The target is the FAD-binding FR-type domain of NADH-cytochrome b5 reductase 1 from Lodderomyces elongisporus.

Target sequence: DKFQKFPLISKTQVSHNSAIYRFGLPNPTDTLNLPIGQHISIGTIIDGKEVVRSYTPISLGDQQGHFDLLIKTYENGNISRHVAEKQVGDFVEIRGPKGFFTYT

Starting minibinder: SEEDEPGTISLLESEKDSPEERQKQREEYLNLLRQMKARGKIRPLGKRRLKVILTTSSGQKFIFNLKFKSEKDRERFKRKLRKIIKNQ

Predicted structure:
């Protein structure tokens, strides 16, 4: 329900404006709890306003230690450009439905 | 500008990319599909597009809208894609 920070651990280009963004989980055996048909959201503040966009992870539901998003960068897209500007090691704020991921 | 719905991804090839860059990007997309271990179908649209509808083993659905620089590239990629889906 709240945004949590996840580190970007790799970026793999699959077209001139689309890439697979891999985000790390704290422990190598961690998994996400994302029910079928649900999606997660990336958020940030732009010009004093919260901007949010939803994505479906492309990684398998039982994937451990990370999750992947395939994101197309749109010329005037707020979130897609925000993510495209991140470097490996930077954090991105992501939320999902209740219980999506719980620290401790 | 317009963004896709969750689970729908549009991948458009750019004429500004070199042939080497396009080939690398195509191979990375094929690797993604191998990793997904998904079943699905391929719908050619016009001369240069493919609509790829996938369902993963867990039931998650994805729709990819692909557009290639040329019909020749679309046909070559379609053959590779069909082989991958058949072997899933």
């Amino acid at each position: 329900d709240k945004f949590q920070k996840f580190p970007l651990i790799s970026k793999t280009q699959v077209s001139h404006n689309s890439a697979i963004y891999r985000f790390g989980l704290p422990n190598p055996t961690d998994t996400l709890n994302l029910p079928i048909g649900q999606h997660i959201s990336i958020g940030t503040i732009i010009d004093g306003k919260e901007v949010v966009r939803s994505y479906t992870p492309i990684s398998l539901g039982d994937q451990q230690g990370h999750f992947d998003l395939l994101i197309k960068t749109y010329e005037n897209g707020n979130i897609s450009r925000h993510v495209a500007e991140k470097q490996v090691g930077d954090f991105v704020e992501i939320r999902g439905p209740k219980g999506f991921f719980t620290y401790t | 500008s317009e963004e896709d719905e969750p689970g729908t991804i549009s991948l458009l090839e750019s004429e500004k990319d070199s042939p080497e860059e396009r080939q690398k990007q195509r191979e990375e997309y094929l690797n993604l599909l191998r990793q997904m271990k998904a079943r699905g179908k391929i719908r050619p649209l016009g001369k240069r597009r493919l609509k790829v509808i996938l369902t993963t083993s867990s039931g998650q659905k994805f729709i990819f809208n692909l557009k290639f620089k040329s019909e020749k590239d679309r046909e070559r990629f379609k053959r590779k894609l069909r082989k991958i889906i058949k072997n899933q």

All structures and binding effects here are computed predictions, not measurements.

## Candidate 1: E3S, Q25N, F64V

Binder Glu3 forms a salt bridge with target Arg53 and rests against Tyr74. Binder Gln25 lies over target Val14 and Ser15 and hydrogen-bonds to the His16 backbone, while binder Phe64 covers target Ile58 and Leu70.

This candidate is predicted to bind more weakly than the starting sequence, which remains the working design. No reliable pose emerges, but all three replacements are shorter and may fall short of their partners.

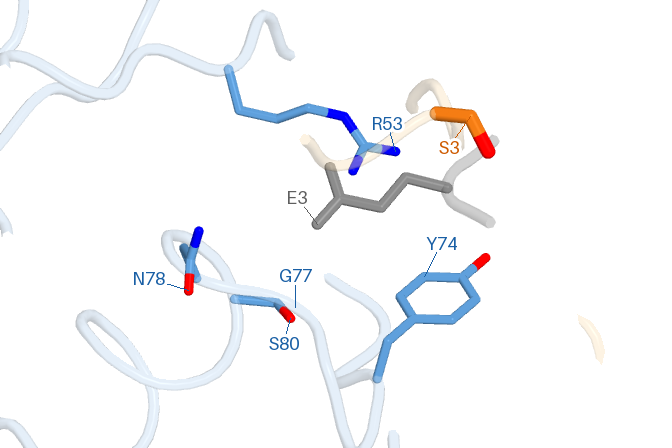
E3S near target Arg53 and Tyr74, with the old side chain gray, the new one orange and target residues blue. The close-ups each come from a single predicted structure, whose polar contacts are dashed; some don't hold up in repeat predictions, and the text doesn't count them.

## Candidate 2: E2M, P6H, Y29F

Binder Pro6 sits against target His39 and Ser54. Binder Glu2 and Tyr29 only graze target Tyr74 and Val14, respectively.

The variant's predicted affinity decreases, and it is set aside. Its placement is uncertain, though losing proline's rigid ring could loosen the binder's N-terminal loop.

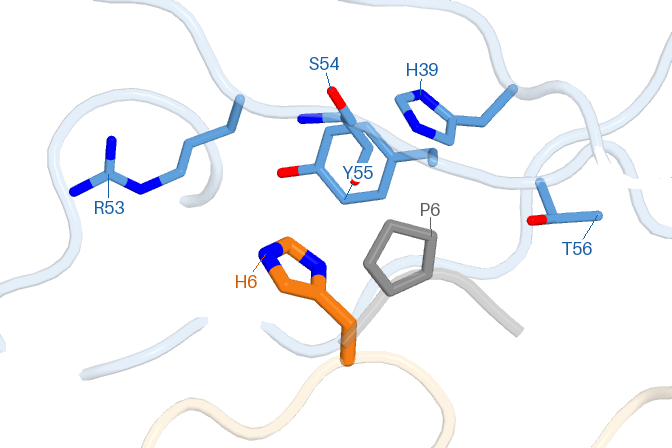
P6H laid onto the earlier pose, near target His39 and Ser54.

## Candidate 3: Q60S

Binder Gln60, on the fourth strand, brushes target Ile36, Gln38 and Thr56.

The modelled consequence is weakened binding, so Gln60 stays. The pose is unresolved, but this lone mutation suggests that glutamine's reach matters more than its light contacts imply.

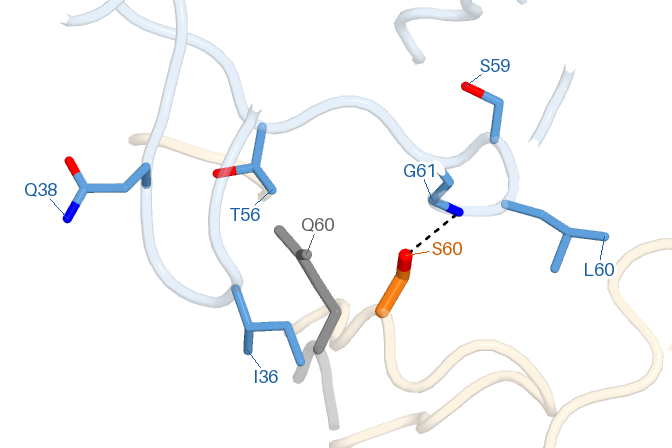
Q60S near target Ile36, Gln38 and Thr56.

## Candidate 4: D4Q, F62Q

Binder Asp4 hydrogen-bonds to target Tyr74, partly through backbone atoms. Binder Phe62 lies across target Thr56, Pro57 and Ile58.

With both mutations, binding drops sharply in the model, and neither is kept. There is no dependable pose, but a polar amide is probably a poor substitute for a ring on this largely nonpolar patch.

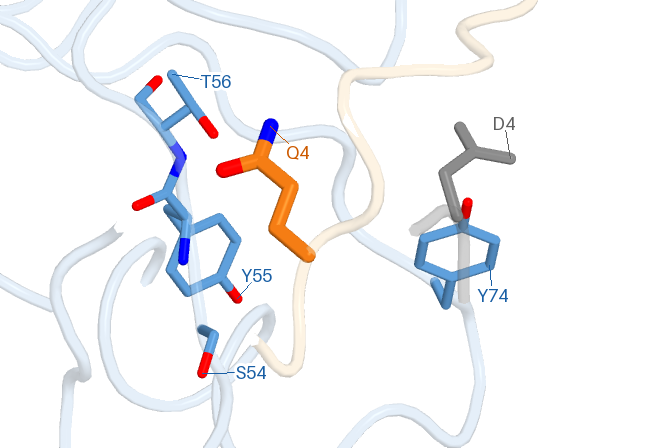
D4Q laid onto the earlier pose, near target Tyr74.

## Candidate 5: S10E, L11V, Q25E

Binder Ser10 lightly touches target Ser18 and Lys72. Binder Leu11 and Gln25 both meet target Val14, with Gln25 also reaching Ser15 and His16.

This binder is expected to bind more weakly than the working design and is dropped. Its pose is unclear, but two added negative charges may be costly to shield from water.

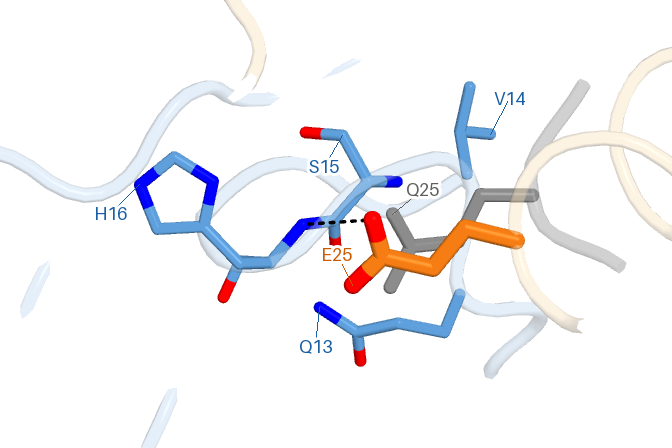
Q25E near target Val14, Ser15 and His16.

## Candidate 6: P6M, Q25M

Binder Pro6 contacts target His39 and Ser54, and binder Gln25 spans target Val14 to His16.

Computed affinity decreases, leaving the working design unchanged. The model cannot place the variant with confidence. Flexible methionines may define these two contacts less well.

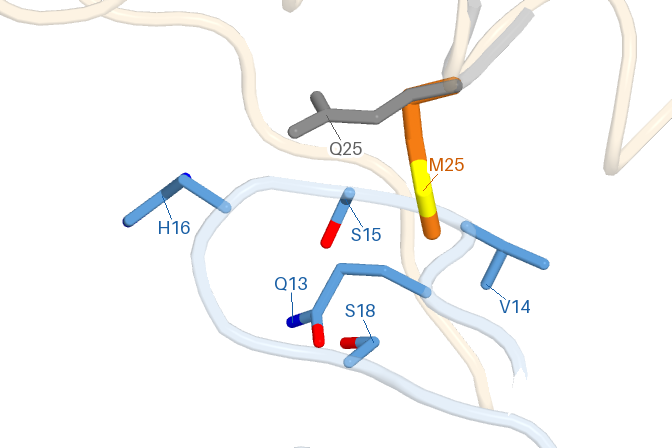
Q25M laid onto the earlier pose, near target Val14, Ser15 and His16.

## Candidate 7: Q25E, E28Q

On the binder's first helix, Gln25 meets target Val14 to His16, and Glu28 rests on target Thr12 and Val14.

The predicted result is weakened binding, and the swap is discarded. No trustworthy pose explains it. Net charge is unchanged, so the position of the charge may matter.

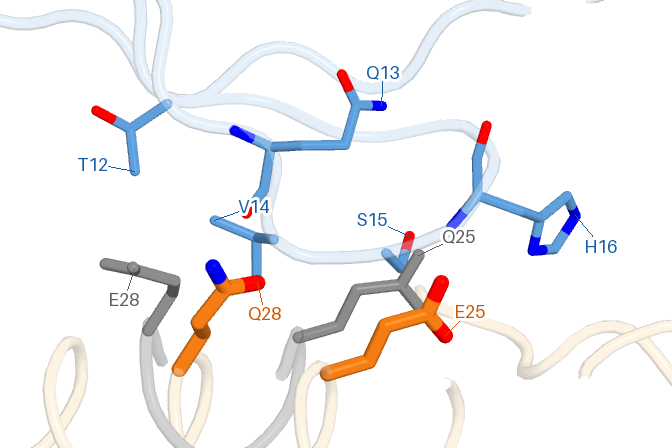
Q25E and E28Q along target Thr12 to His16.

## Candidate 8: D4M, G7Y, Y29W

Binder Asp4 hydrogen-bonds to target Tyr74, and the backbone of binder Gly7 to target Thr56. Binder Tyr29 skims target Val14.

Binding drops, per the model, and the mutations are left behind. The pose is uncertain, but methionine lacks aspartate's polar tip, and any side chain at position 7 might crowd the loop.

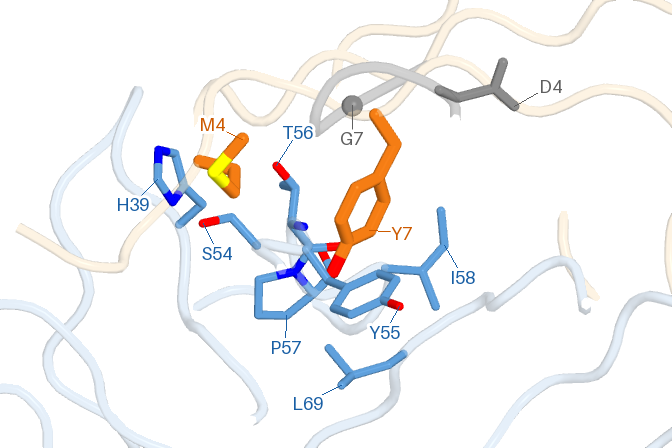
G7Y and D4M laid onto the earlier pose, near target His39 and Ser54 to Ile58.

## Candidate 9: E13F

Binder Glu13 sits in a loop and makes only slight contact with target His16.

This candidate is predicted to bind much more strongly and becomes the working design. Phe13 merely grazes target Val14. Binder Leu12, Lys16 and Asp17 now pack against target His16, while Leu12's backbone hydrogen bond and Ser14's contact with it disappear. The gain may come from the loop resettling more than from the ring's own contacts.

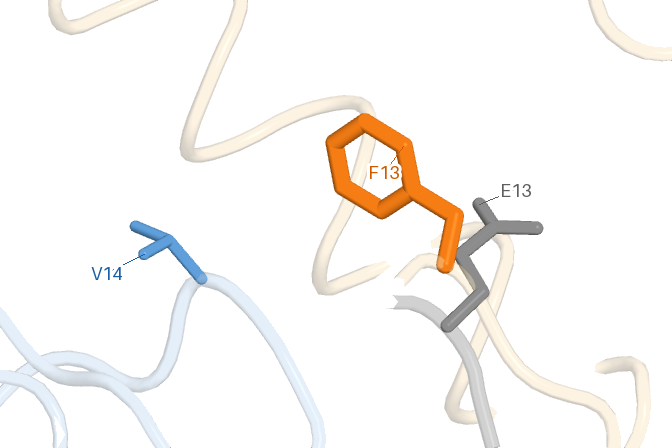
E13F beside target Val14.

## Candidate 10: G7S, Y29L

The backbone of binder Gly7 hydrogen-bonds to target Thr56, and binder Tyr29 now rests on target Val14.

Predicted affinity decreases steeply, so both residues stay. No firm pose is available. The loop may need glycine's backbone freedom, although the loss of the tyrosine ring could equally be responsible.

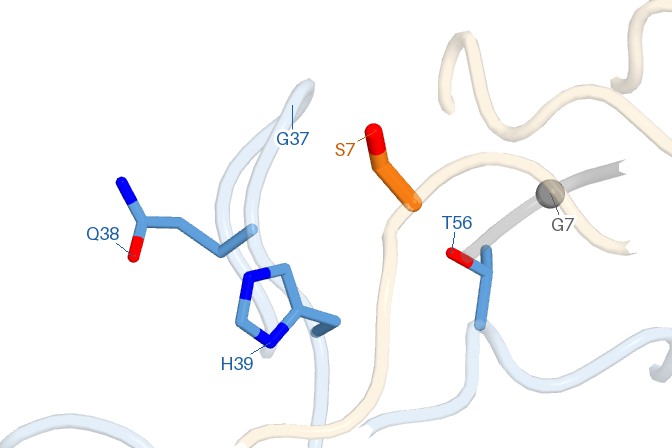
G7S laid onto the earlier pose, near target His39 and Thr56.

## Candidate 11: D17N, Q25R

Binder Asp17 leans on target His16. Binder Gln25 covers target Gln13 to Ser15 and hydrogen-bonds to the His16 backbone.

The computed consequence is greatly weakened binding, and the pair is rejected. The pose is in doubt, but both mutations make the binder more positive near target His16, which may be unfavorable.

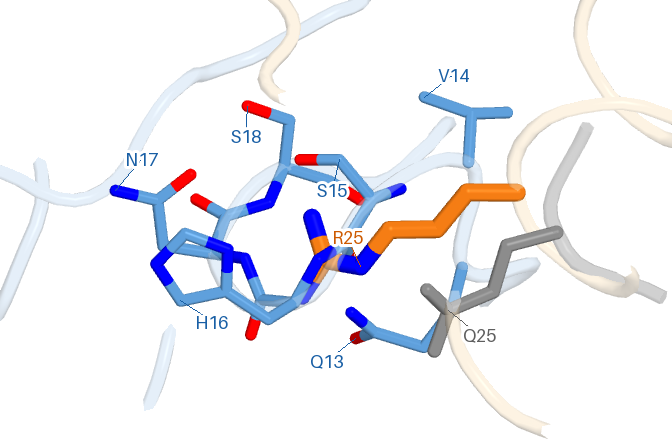
Q25R laid onto the earlier pose, along target Gln13 to His16.

## Candidate 12: L11A, D17V, Q25K

Binder Leu11 contacts target Val14, binder Asp17 meets target His16, and binder Gln25 runs along target Gln13 to His16.

Modelled binding falls heavily, and nothing carries forward. Again the placement is unreliable. The charge shift resembles the previous candidate's, and alanine also removes nonpolar bulk.

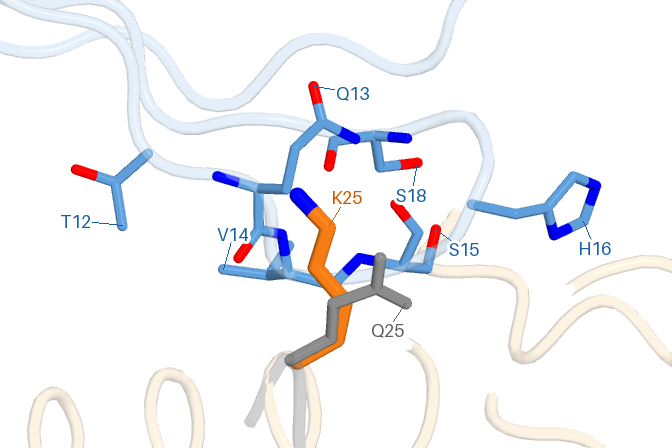
Q25K laid onto the earlier pose, along target Gln13 to His16.

## Candidate 13: Q25Y, R76K

Binder Gln25 lies along target Gln13 to Ser15, hydrogen-bonded to the His16 backbone. Binder Arg76, on the second helix, has no lasting target contact.

This binder is predicted to bind more strongly and takes over as the working design. Tyr25 covers the same three target residues without the hydrogen bond, and Lys76 stays off the interface. Binder Lys16 and Asp17 release target His16, and binder Tyr29 releases target Val14. A flat ring plausibly suits this strand, though Q25Y is not tested alone.

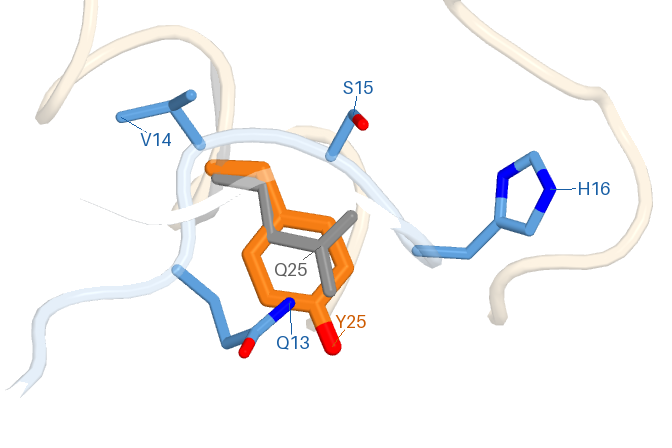
Q25Y along target Gln13 to His16.

## Candidate 14: S1N, F62L

Binder Ser1 grazes target Asn76, and binder Phe62 covers target Thr56, Pro57 and Ile58.

The variant's expected affinity decreases greatly, and it is not adopted. Asn1 brushes target Asn76 and Gly77, while Leu62 keeps target Thr56 and Ile58 but misses Pro57. Binder Met36 also loses target Ile58, and binder Phe64 loses target Leu70. Leucine is probably too small to support this hydrophobic cluster.

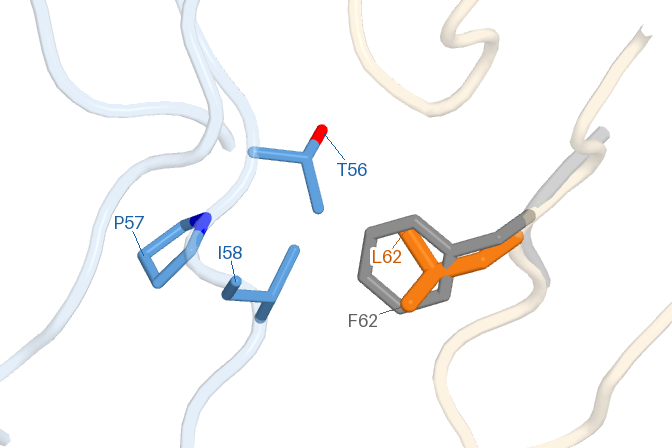
F62L over target Thr56, Pro57 and Ile58.

## Candidate 15: L11I, F13E, T56M

Binder Leu11 packs against target Val14, which binder Phe13 only skims. Binder Thr56, on the third strand, just reaches target Leu60.

The predicted consequence is strengthened binding, making this the working design. Met56 packs on target Leu60, Ile11 lightly touches target Val14, Ser15 and Ser18, and the restored Glu13 has no stable contact. Binder Ser10 gains a backbone hydrogen bond to target Lys72, and binder Ser14 and Tyr25 replace Leu12 against target His16.

Methionine's longer nonpolar side chain may help, but the credit cannot be divided. Phe13 appears dispensable in this combination.

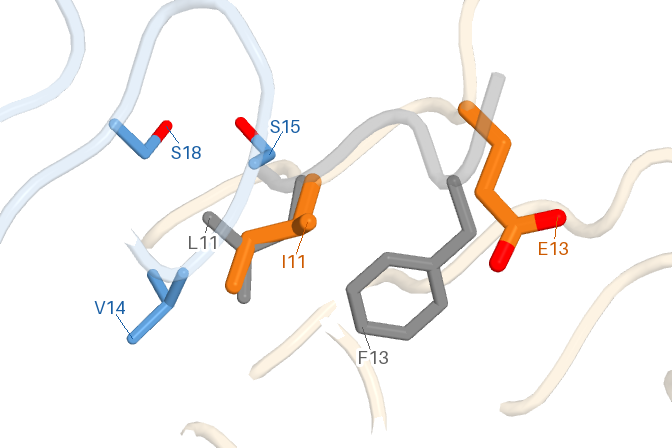
L11I and F13E near target Val14, Ser15 and Ser18.

## Candidate 16: S14K, Q60K

Binder Ser14 touches target His16. Binder Gln60 now hydrogen-bonds to the backbone of target Gly37 and rests on target Thr56.

Binding drops sharply in the prediction, so neither lysine is kept. Lys14 still meets target His16, but Lys60 loses the hydrogen bond and only grazes target Thr56. The binder shifts: its Ile9 gains target Lys72 and its Ile11 gains target Ser18 and Leu70, while its N-terminal loop loses contacts with target Tyr74 and His39. Glutamine's amide may help hold the binder in register.

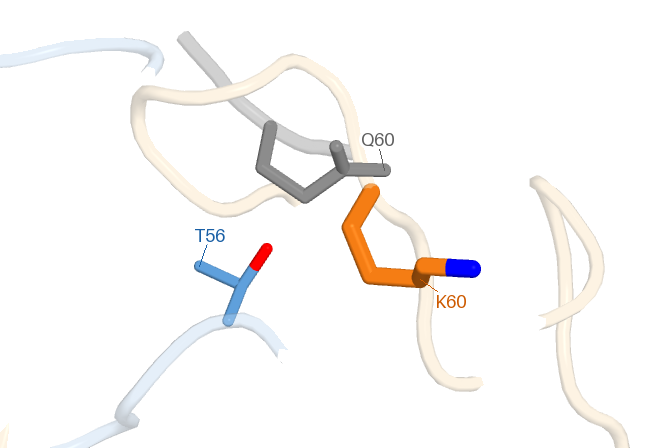
Q60K near target Thr56, with the old binder laid onto the new pose.

## Candidate 17: E3I, L32A, F64Y

Binder Glu3 pairs with target Arg53 and touches Tyr74. Binder Leu32 and Phe64 share target Ile58 and also reach target Ile20 and Leu70, respectively.

This candidate is computed to bind far more weakly than the working design and is discarded. In a different pose, Ile3 makes no stable contact and Ala32 retains only target Ile58. Tyr64 moves to target Thr56 and hydrogen-bonds to the Pro57 backbone. That bond seemingly cannot repay the lost salt bridge and nonpolar packing.

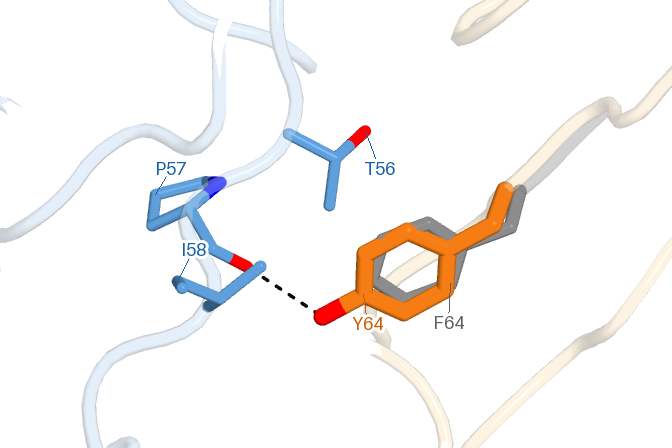
F64Y near target Thr56, Pro57 and Ile58, with the old binder laid onto the new pose.

## Candidate 18: I9W, E28A

Binder Ile9 sits against target Leu70, and binder Glu28 against target Thr12.

Predicted affinity decreases markedly, and the working design stands. No convincing pose forms. Tryptophan may be too bulky beside target Leu70, or alanine too short to reach Thr12.

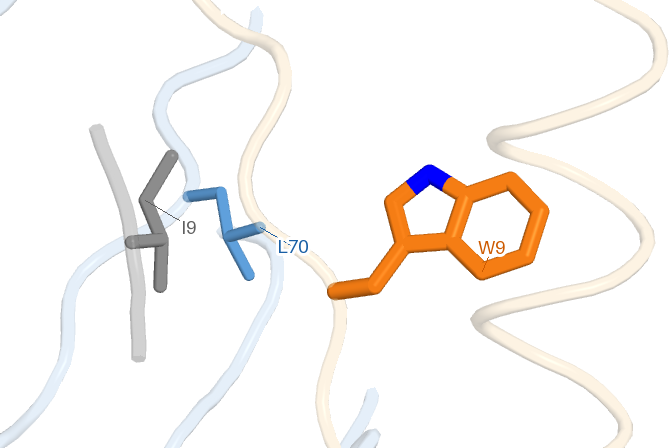
I9W laid onto the earlier pose, beside target Leu70.

## The final design

Candidate 15 is the best overall, differing from the start by L11I, Q25Y, T56M and R76K. It has a confidently modelled interface and is predicted to bind far more strongly than the starting design.

Final sequence: SEEDEPGTISILESEKDSPEERQKYREEYLNLLRQMKARGKIRPLGKRRLKVILTMSSGQKFIFNLKFKSEKDREKFKRKLRKIIKNQ

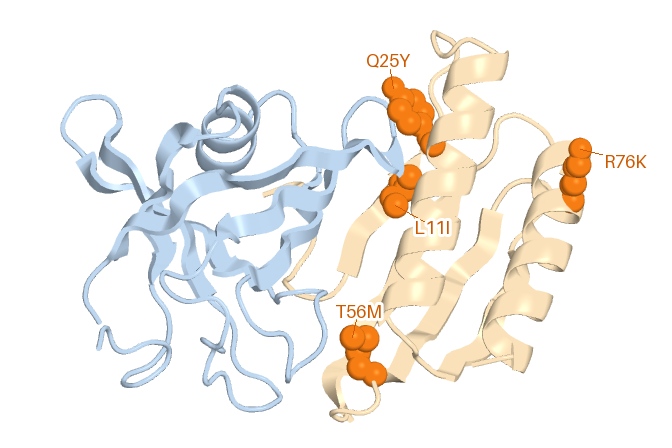
The final complex, with the target pale blue, the binder pale orange and side chains that differ from the start as orange spheres.

## What the predictions favor

The predictions favor a hydrophobic center, with binder Ile9, Leu32, Met36, Phe62 and Phe64 covering target Ile20, Ile58 and Leu70. Beside it, they favor methionine at binder position 56 against target Leu60, and tyrosine at 25 along target Gln13 to His16.

Polar contacts surround this center. Binder Glu3 supplies a negative charge for target Arg53, Asp4 hydrogen-bonds to target Tyr74, Ser10 makes a backbone hydrogen bond with target Lys72, and Gln60 offers an amide to the target Gly37 backbone. The N-terminal loop fares best with Pro6 and Gly7 intact.

Mutations to avoid include smaller or more polar residues at binder positions 62 and 64, alanine at 32, tryptophan at 9, charged residues at 25, and serine or lysine at 60. Apart from Q60S, these appear only in combinations, often without a reliable pose, so each warning is tentative.